Reshaping a minibinder for axonemal dynein light intermediate polypeptide 1

A cysteine, flanked on its helix by a tyrosine and a phenylalanine, marked the binding site on axonemal dynein light intermediate polypeptide 1. Around it stretched a long, mostly helical surface of hydrophobic and charged residues, against which an 86-residue minibinder laid its three helices. Nothing here was measured in a laboratory: both the structures and the effects on binding were computed.

Target sequence: MDVLHLQEELDLKLQQRQARETGICPVRRELYSQCFDELIREVTINCIERGMLLHRVRDEIRMTVAAYQTLYESSVAFGMRKALQAEQGKADMEKKIAELEEEKRELERQVNEQKAKCEAVEKREIERRQVEEKKHGEEVQFLKRTNQQLKAQLEGIIAPKK

Starting binder sequence: GKEELPEFLKEIIEFIKERHPEIYKEVYSNNKEIQKLIKELSKDDDSEELIKLANRFWKEQKRFLEDLEKEAEEKFKKIIEELEKN

Folding the sequences together gives this model.
């Protein structure tokens, strides 16, 4: 009889407080806890031994729920900590990549600069050699012409009479 | 390019594996004790209504545990998704 009234009161309170049927609902948990605590009290008044058994049932259920809650909370906290550590590691790597890219660009600039310098030196040397070859060629031609003139003069001096 | 599990995900899995056997043993022991206590309540005459209400309470607690597990799984999925995006 008293137990039937407890069930009816629980149903009424669940409806009045609009307790959720699905998911985690603090209101629903509070109402069931209150109902079971009242059951323990009423049963204990009628029979201490039965009250003690119900109290132990409640304790065992509470211990079970606490164990699962601890597991889930610890696991989520551990996962969140690892996610934050991964983000920090990623940021460090991005910074290092940016530094290496800047170093690469500077080295590429230096290589291009040295290549341009080498090409400029080579070009100047080719031009210098061409000028020198031209001057030498002109000198040879002048000396050949002079020698031909001197030969012609000599042959004119030693020509036979006749 | 190849797909490998992130190292921290492997660490999370190992953490869960190490804690799971301990929690499982505790839950198994508690469930056996609860069944034993309910059976002792049933031995005395009588109150079918008492046993019905106790079973209703136990069923509701089991539903709460299932909802806790679902909530934890959703949080892990969100953590993994954020890590895999970047």
């Amino acid at each position: 009889m008293d137990v039937l009234h407890l069930q009816e009161e629980l149903d009424l309170k669940l409806q009045q407080r609009q307790a959720r049927e699905t998911g985690i609902c603090p209101v629903r948990r509070e109402l069931y806890s209150q109902c079971f605590d009242e059951l323990i009290r009423e049963v204990t008044i009628n029979c201490i031994e039965r009250g003690m058994l119900l109290h132990r049932v409640r304790d065992e259920i509470r211990m079970t729920v606490a164990a699962y809650q601890t597991l889930y909370e610890s696991s989520v906290a551990f996962g969140m900590r690892k996610a934050l550590q991964a983000e920090q590691g990623k940021a460090d790597m991005e910074k290092k990549i940016a530094e290496l890219e800047e170093e690469k660009r500077e080295l590429e600039r230096q290589v291009n600069e040295q290549k341009a310098k080498c090409e400029a030196v080579e070009k100047r040397e080719i031009e210098r050699r061409q000028v020198e070859e031209k001057k030498h060629g002109e000198e040879v031609q002048f000396l050949k012409r002079t020698n031909q003139q001197l030969k012609a003069q000599l042959e004119g001096i030693i020509a036979p009479k006749k | 390019g190849k797909e490998e599990l992130p190292e921290f995900l492997k660490e999370i899995i190992e953490f869960i594996k190490e804690r799971h056997p301990e929690i499982y043993k505790e839950v198994y022991s508690n469930n056996k004790e609860i069944q034993k206590l309910i059976k002792e309540l049933s031995k005395d005459d009588d109150s079918e209504e008492l046993i019905k209400l106790a079973n209703r309470f136990w069923k509701e607690q089991k539903r709460f545990l299932e909802d806790l597990e679902k909530e934890a799984e959703e949080k892990f999925k969100k953590i993994i998704e954020e890590l895999e995006k970047n």

A script chose the edits, all of them in the binder. Each trial was built on and compared with the current lead, the best design up to that point.

Trial 1. L41Y/E60L/I79M was predicted to be very harmful. Binder L41 had rested against target R50, L53 and L54, binder E60 had formed a salt bridge with target R28, and binder I79 had met target G79 and M80. The variant could not be placed reliably on the target, so its contacts were unknown. Leucine cannot form a salt bridge and tyrosine needs extra room, but neither cause was isolated. The starting design remained the current lead.

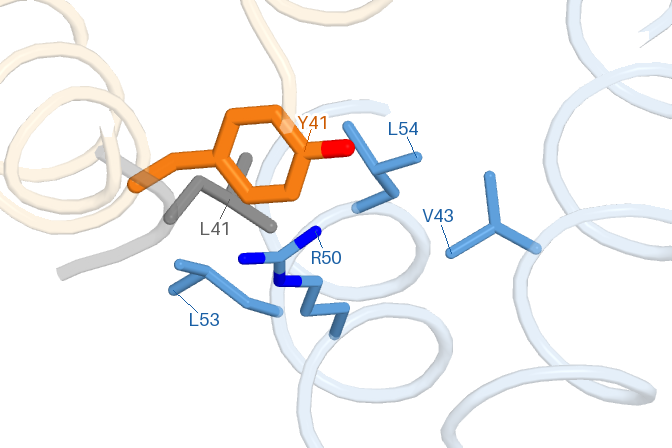
L41Y is shown beside target V43, R50, L53 and L54, with the old side chain gray, the new one orange and target residues blue. Only one of the repeated predictions is pictured each time, with dashes for its possible hydrogen bonds; only those that persist from model to model count as bonds in the text.

Trial 2. V27A/D44M was predicted to boost binding and became the current lead. In binder helix 2, the smaller A27 gave up target T64 but stayed against target Y68, adding a backbone hydrogen bond to it. In the following loop, aspartate had touched only target R50, whereas methionine also reached E49 and L53. Its flexible, nonpolar chain plausibly suited leucine and the carbon stems of the charged residues, though either edit could have supplied the gain.

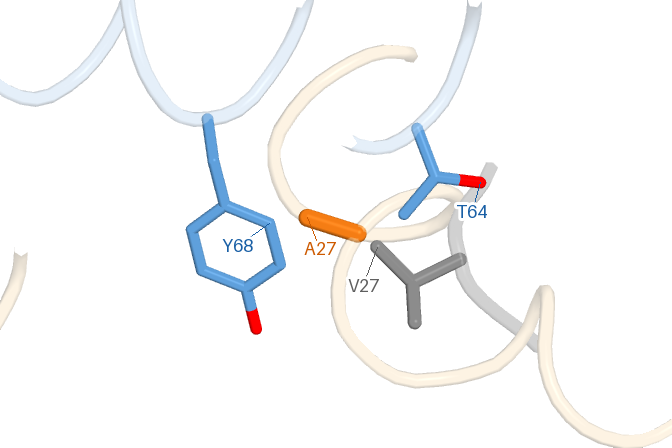
V27A is shown with target T64 and Y68.

Trial 3. N31F/L68M/E69I was predicted to diminish binding and was dropped. Binder position 31, previously without a steady partner, now reached target T64 and Y68. In helix 3, M68 kept leucine's contacts with target I24, Q69 and Y72, while I69 left target Y72 and only grazed Y68. Binder A27 also lost its hydrogen bond. The new aromatic contacts apparently did not offset the disturbance nearby.

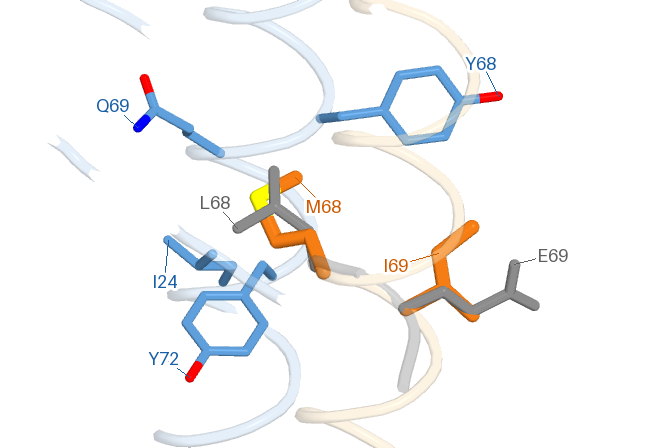
L68M/E69I is shown with target I24, Y68, Q69 and Y72.

Trial 4. F8Y/I23A/E33K was predicted to be harmless but no help, so the current lead stood. Binder position 8 went from touching target G79 to brushing F78, and position 23 kept target A67 while trading L71 for T70. Reversing the charge at position 33 removed a salt bridge with target R56, but also a likely repulsion from target E60. Those effects may have cancelled.

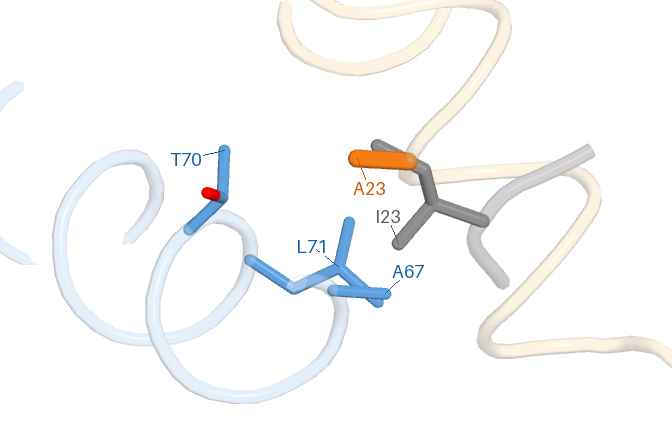
I23A appears beside target A67, T70 and L71.

Trial 5. I12L/N30G/A72M was predicted to be helpful, and all three edits were carried forward. In helix 1, position 12 added target S75 to its contact with F78. In helix 3, methionine spanned target Y72 and V76, where alanine had met only Y72. Glycine at position 30 retained just a trace of asparagine's contact with target T64. Broader packing by the two nonpolar side chains was a plausible source of the gain.

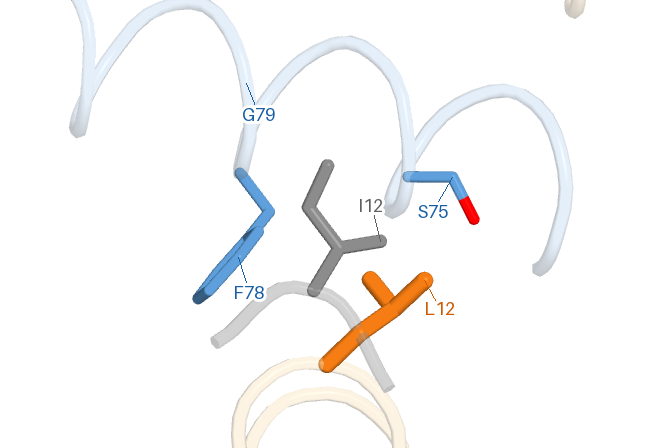
I12L is shown with target S75, F78 and G79.

Trial 6. With E11S/L53I/F76A, predicted binding was essentially unchanged, and the edits were not kept. Serine gave up binder E11's salt bridge with target K82. Binder I53 still met target V3, Q7 and L39 but missed the cysteine, C35. Removing the ring at binder position 76 cost its contact with target S75. These contacts seemed dispensable, at least in this combination.

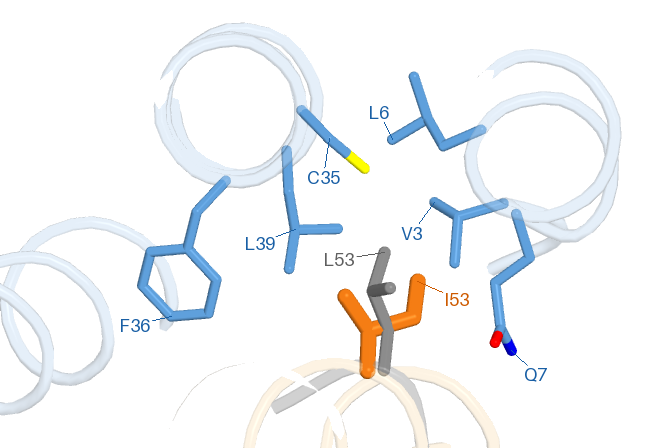
L53I appears among target V3, L6, Q7, C35, F36 and L39.

Trial 7. On its own, I16L was predicted to boost binding, and it joined the current lead. Isoleucine in helix 1 had touched target L71, while leucine touched both L71 and S74. Binder H20 and Y24 also settled against target L71. The two side chains are the same size, so moving the branch away from the backbone probably let the helices fit together better.

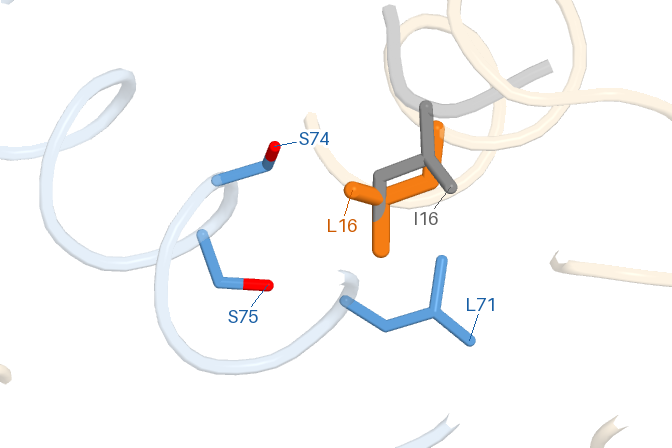
I16L is shown with target L71, S74 and S75.

Trial 8. F15Y/I23A/I79T was predicted to be helpful and became the current lead. Binder Y15 preserved the ring contact with target F78 and added a hydrogen bond to target R81, a natural use for tyrosine's hydroxyl. Binder A23 kept isoleucine's partners, target A67, T70 and L71, and position 79 shifted from target G79 to M80. The new hydrogen bond was an appealing explanation, but F15Y was never tested alone.

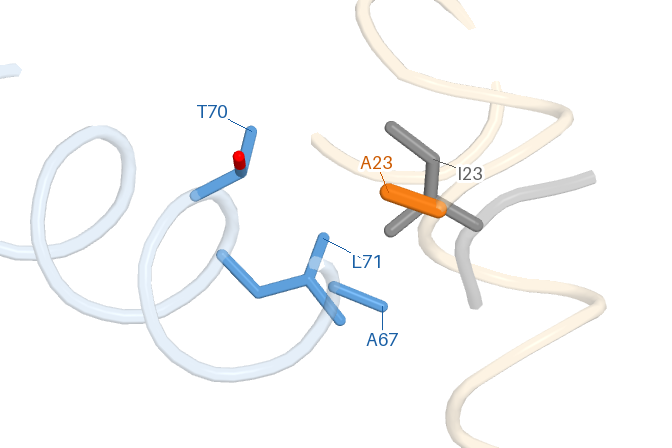
I23A is shown with target A67, T70 and L71.

Trial 9. A23V/G30S/M72L was predicted to be harmful and was set aside. Valine met the same target residues as alanine, and serine made a hydrogen bond to target T64, which glycine had scarcely reached. Binder L72 touched target Y72 and S75 in place of methionine's partner, V76. Elsewhere, binder F8 lost target G79 and binder L16 lost target S74, suggesting that local gains came at a cost to helix 1.

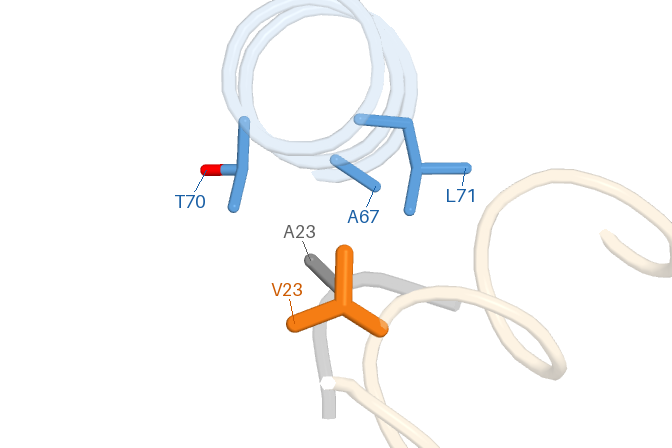
A23V appears beside target A67, T70 and L71.

Trial 10. L68M alone was predicted to be harmless, with no gain to carry forward. Methionine occupied leucine's place against target I24, Q69 and Y72. This patch seemed to accept either medium-sized nonpolar side chain, which made L68M a less likely cause of the loss in trial 3.

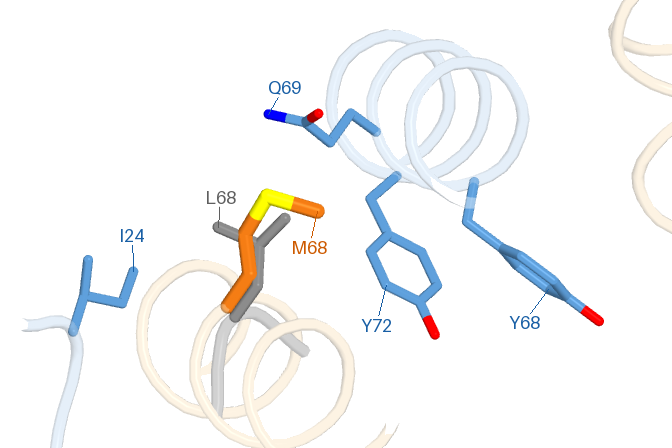
L68M is shown with target I24, Y68, Q69 and Y72.

Trial 11. L41Y/R56L/M72V was predicted to diminish binding sharply and was discarded. Binder R56 had made a salt bridge with target D11 and hydrogen bonds to target Q7 and Y32. Leucine could offer only packing against Y32. Binder Y41 added target R50 to L53 and L54, and binder V72 met target Y72 instead of V76. Losing arginine's polar network was a likely cause, although L41Y had now appeared in two large setbacks.

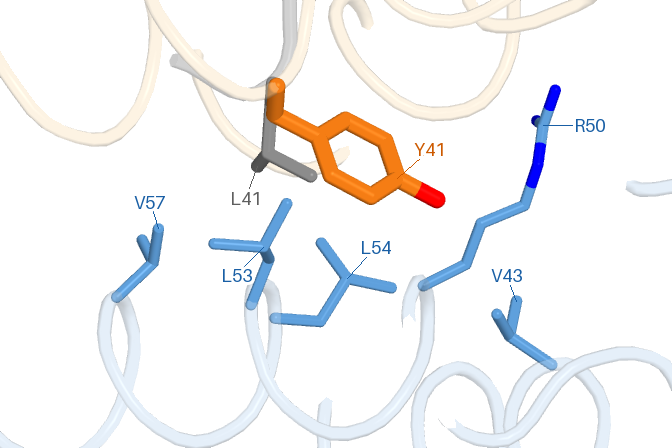
L41Y appears among target V43, R50, L53, L54 and V57.

Trial 12. F8Y/L68M/E69I was predicted to be harmful, leaving the current lead in place. Binder F8 had lain across target F78, G79 and K82, but tyrosine only skimmed F78. Binder M68 kept target I24 and Q69 but lost Y72, which position 69 still touched. The weaker packing at position 8 may have mattered, yet F8Y had been tolerated in trial 4, when that position made less contact. E69I, shared with trial 3, was also suspect.

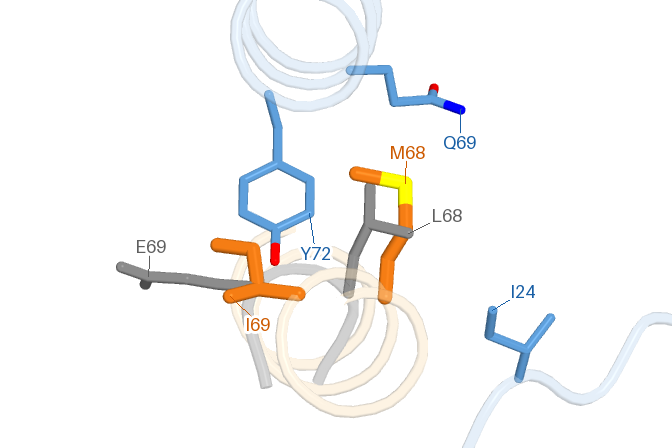
L68M/E69I is shown with target I24, Q69 and Y72.

Trial 13. E11W/G30R/I34Y was predicted to be very harmful and was not kept. Tryptophan found no steady partner, forfeiting binder E11's contact with target F78 and salt bridge with K82. Binder R30 gained a salt bridge with target E60 and touched M63, while binder Y34 kept target I61 but lost E60. Since trial 6 had tolerated losing the K82 salt bridge, crowding by the larger helix 2 residues seemed a likelier cause.

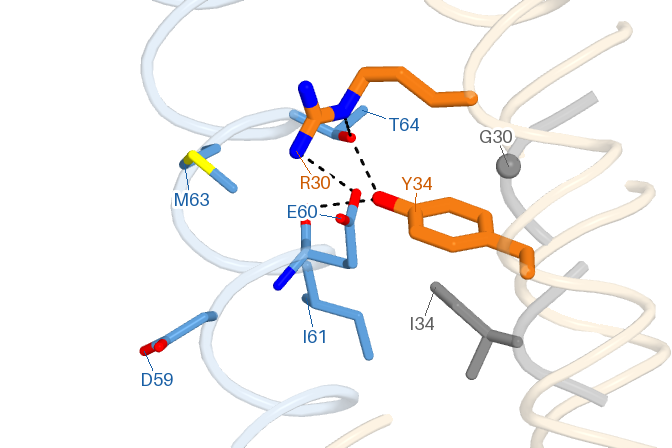
I34Y/G30R is shown with target D59, E60, I61, M63 and T64, with the old binder laid onto the new pose.

Trial 14. L12M/L37H/N86R was predicted to be neutral, so the current lead stayed. Binder M12 retained leucine's contacts with target S75 and F78. Histidine at position 37 kept target R56 and V57 and also reached E60, so this partly charged patch seemed able to accept a polar ring. The binder's last residue had no steady contact before or after.

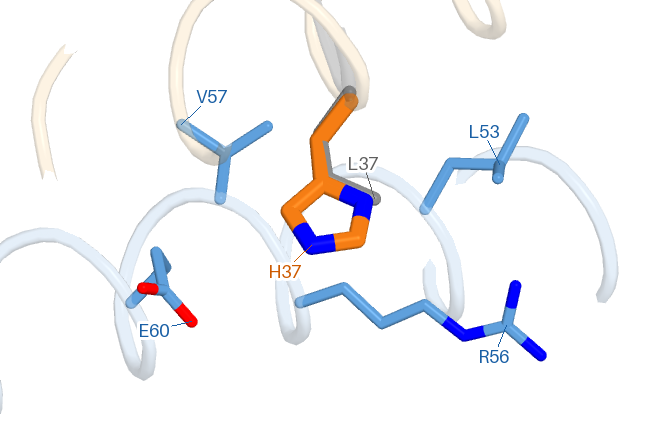
L37H appears beside target L53, R56, V57 and E60.

Trial 15. The single edit F57L was predicted to diminish binding greatly and was rejected. From helix 3, phenylalanine had bridged Y32 and F36 on one target helix and I61 on another. Leucine kept the aromatic pair and gained target C35, but no longer reached I61. Binder A54 also lost target F36, and binder R56 lost its hydrogen bond to target Q7. The pocket apparently needed the ring's reach and flat face as well as its hydrophobicity.

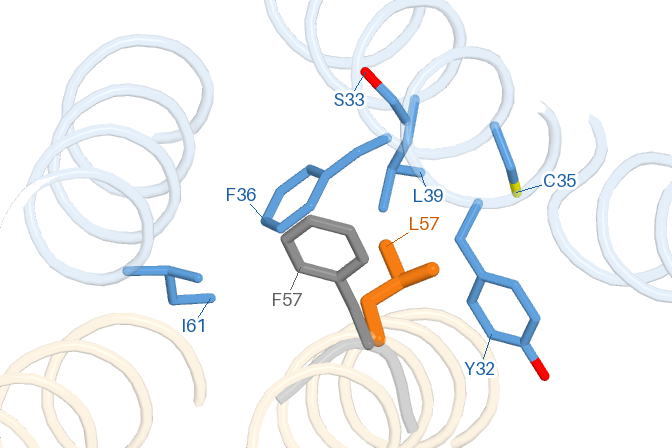
F57L is shown with target Y32, S33, C35, F36, L39 and I61.

Trial 16. L50I was predicted to be harmless, but it did not displace the current lead. Near the start of helix 3, isoleucine kept leucine's contacts with target L39 and L54 and added V43. This nonpolar patch seemed indifferent to where the side chain branched, and the extra contact brought no predicted benefit.

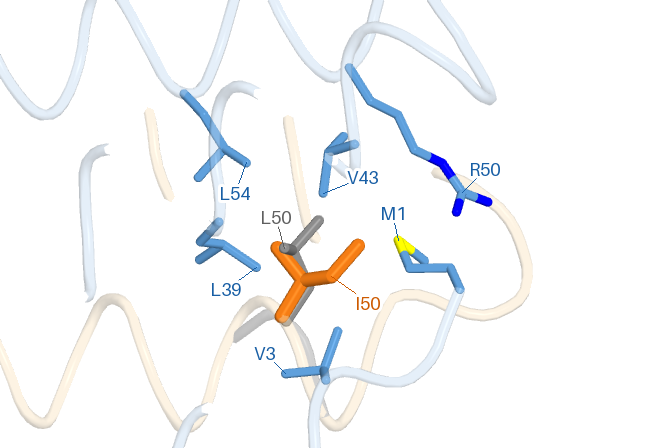
L50I appears among target M1, V3, L39, V43, R50 and L54.

Trial 17. F64T was predicted to be severely harmful and was not adopted. The helix 3 phenylalanine had nestled among target I24, R29, V65 and Q69, whereas threonine hardly reached R29. Hydrogen bonds from binder Q61 to target R29 and from binder R56 to target Q7 also disappeared. The small polar side chain probably left a hollow and loosened neighbouring contacts.

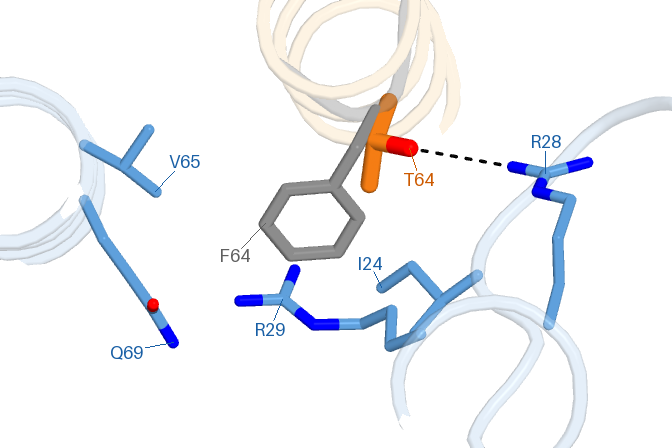
F64T is shown with target I24, R28, R29, V65 and Q69.

The best design overall came from trial 8 and carried I12L/F15Y/I16L/I23A/V27A/N30G/D44M/A72M/I79T. Together, these edits were predicted to boost binding greatly over the start, and the interface was modelled with confidence.

Final binder sequence: GKEELPEFLKELIEYLKERHPEAYKEAYSGNKEIQKLIKELSKMDDSEELIKLANRFWKEQKRFLEDLEKEMEEKFKKTIEELEKN

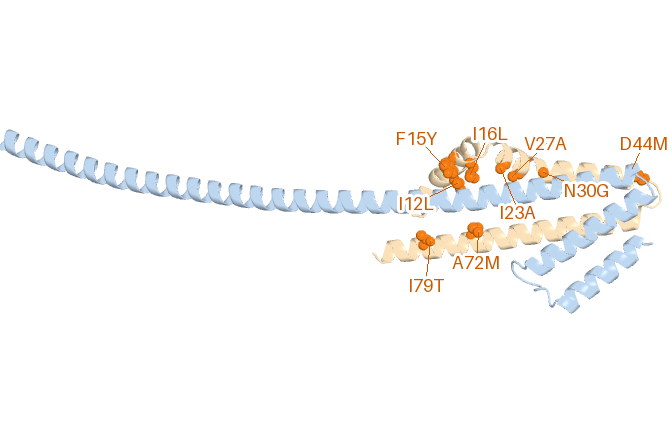
The whole final complex is shown with the target pale blue, the binder pale orange and side chains that differ from the start as orange spheres.

Most clearly, the predictions favored keeping two aromatic anchors on binder helix 3: F57 against target Y32, F36 and I61, and F64 against target I24, R29, V65 and Q69. Beside them, binder R56 and E60 paired with target D11 and R28. Those charges looked worth keeping, though they were removed only alongside other edits.

Elsewhere, the predictions favored leucine at binder position 16, facing target L71 and S74. As parts of combined edits, they favored binder L12 and Y15 around target F78, small residues at helix 2 positions 23, 27 and 30, and methionines at 44 and 72, reaching target L53 and V76 respectively. Binder positions 50 and 68 each accepted a similar nonpolar replacement.

The changes to avoid, by these predictions, were shrinking either aromatic anchor and, less certainly, making E69I or putting bulky residues at binder positions 30, 34 and 41. This target appeared to prefer large rings where its surface offered pockets, and compact side chains where the helices ran close together.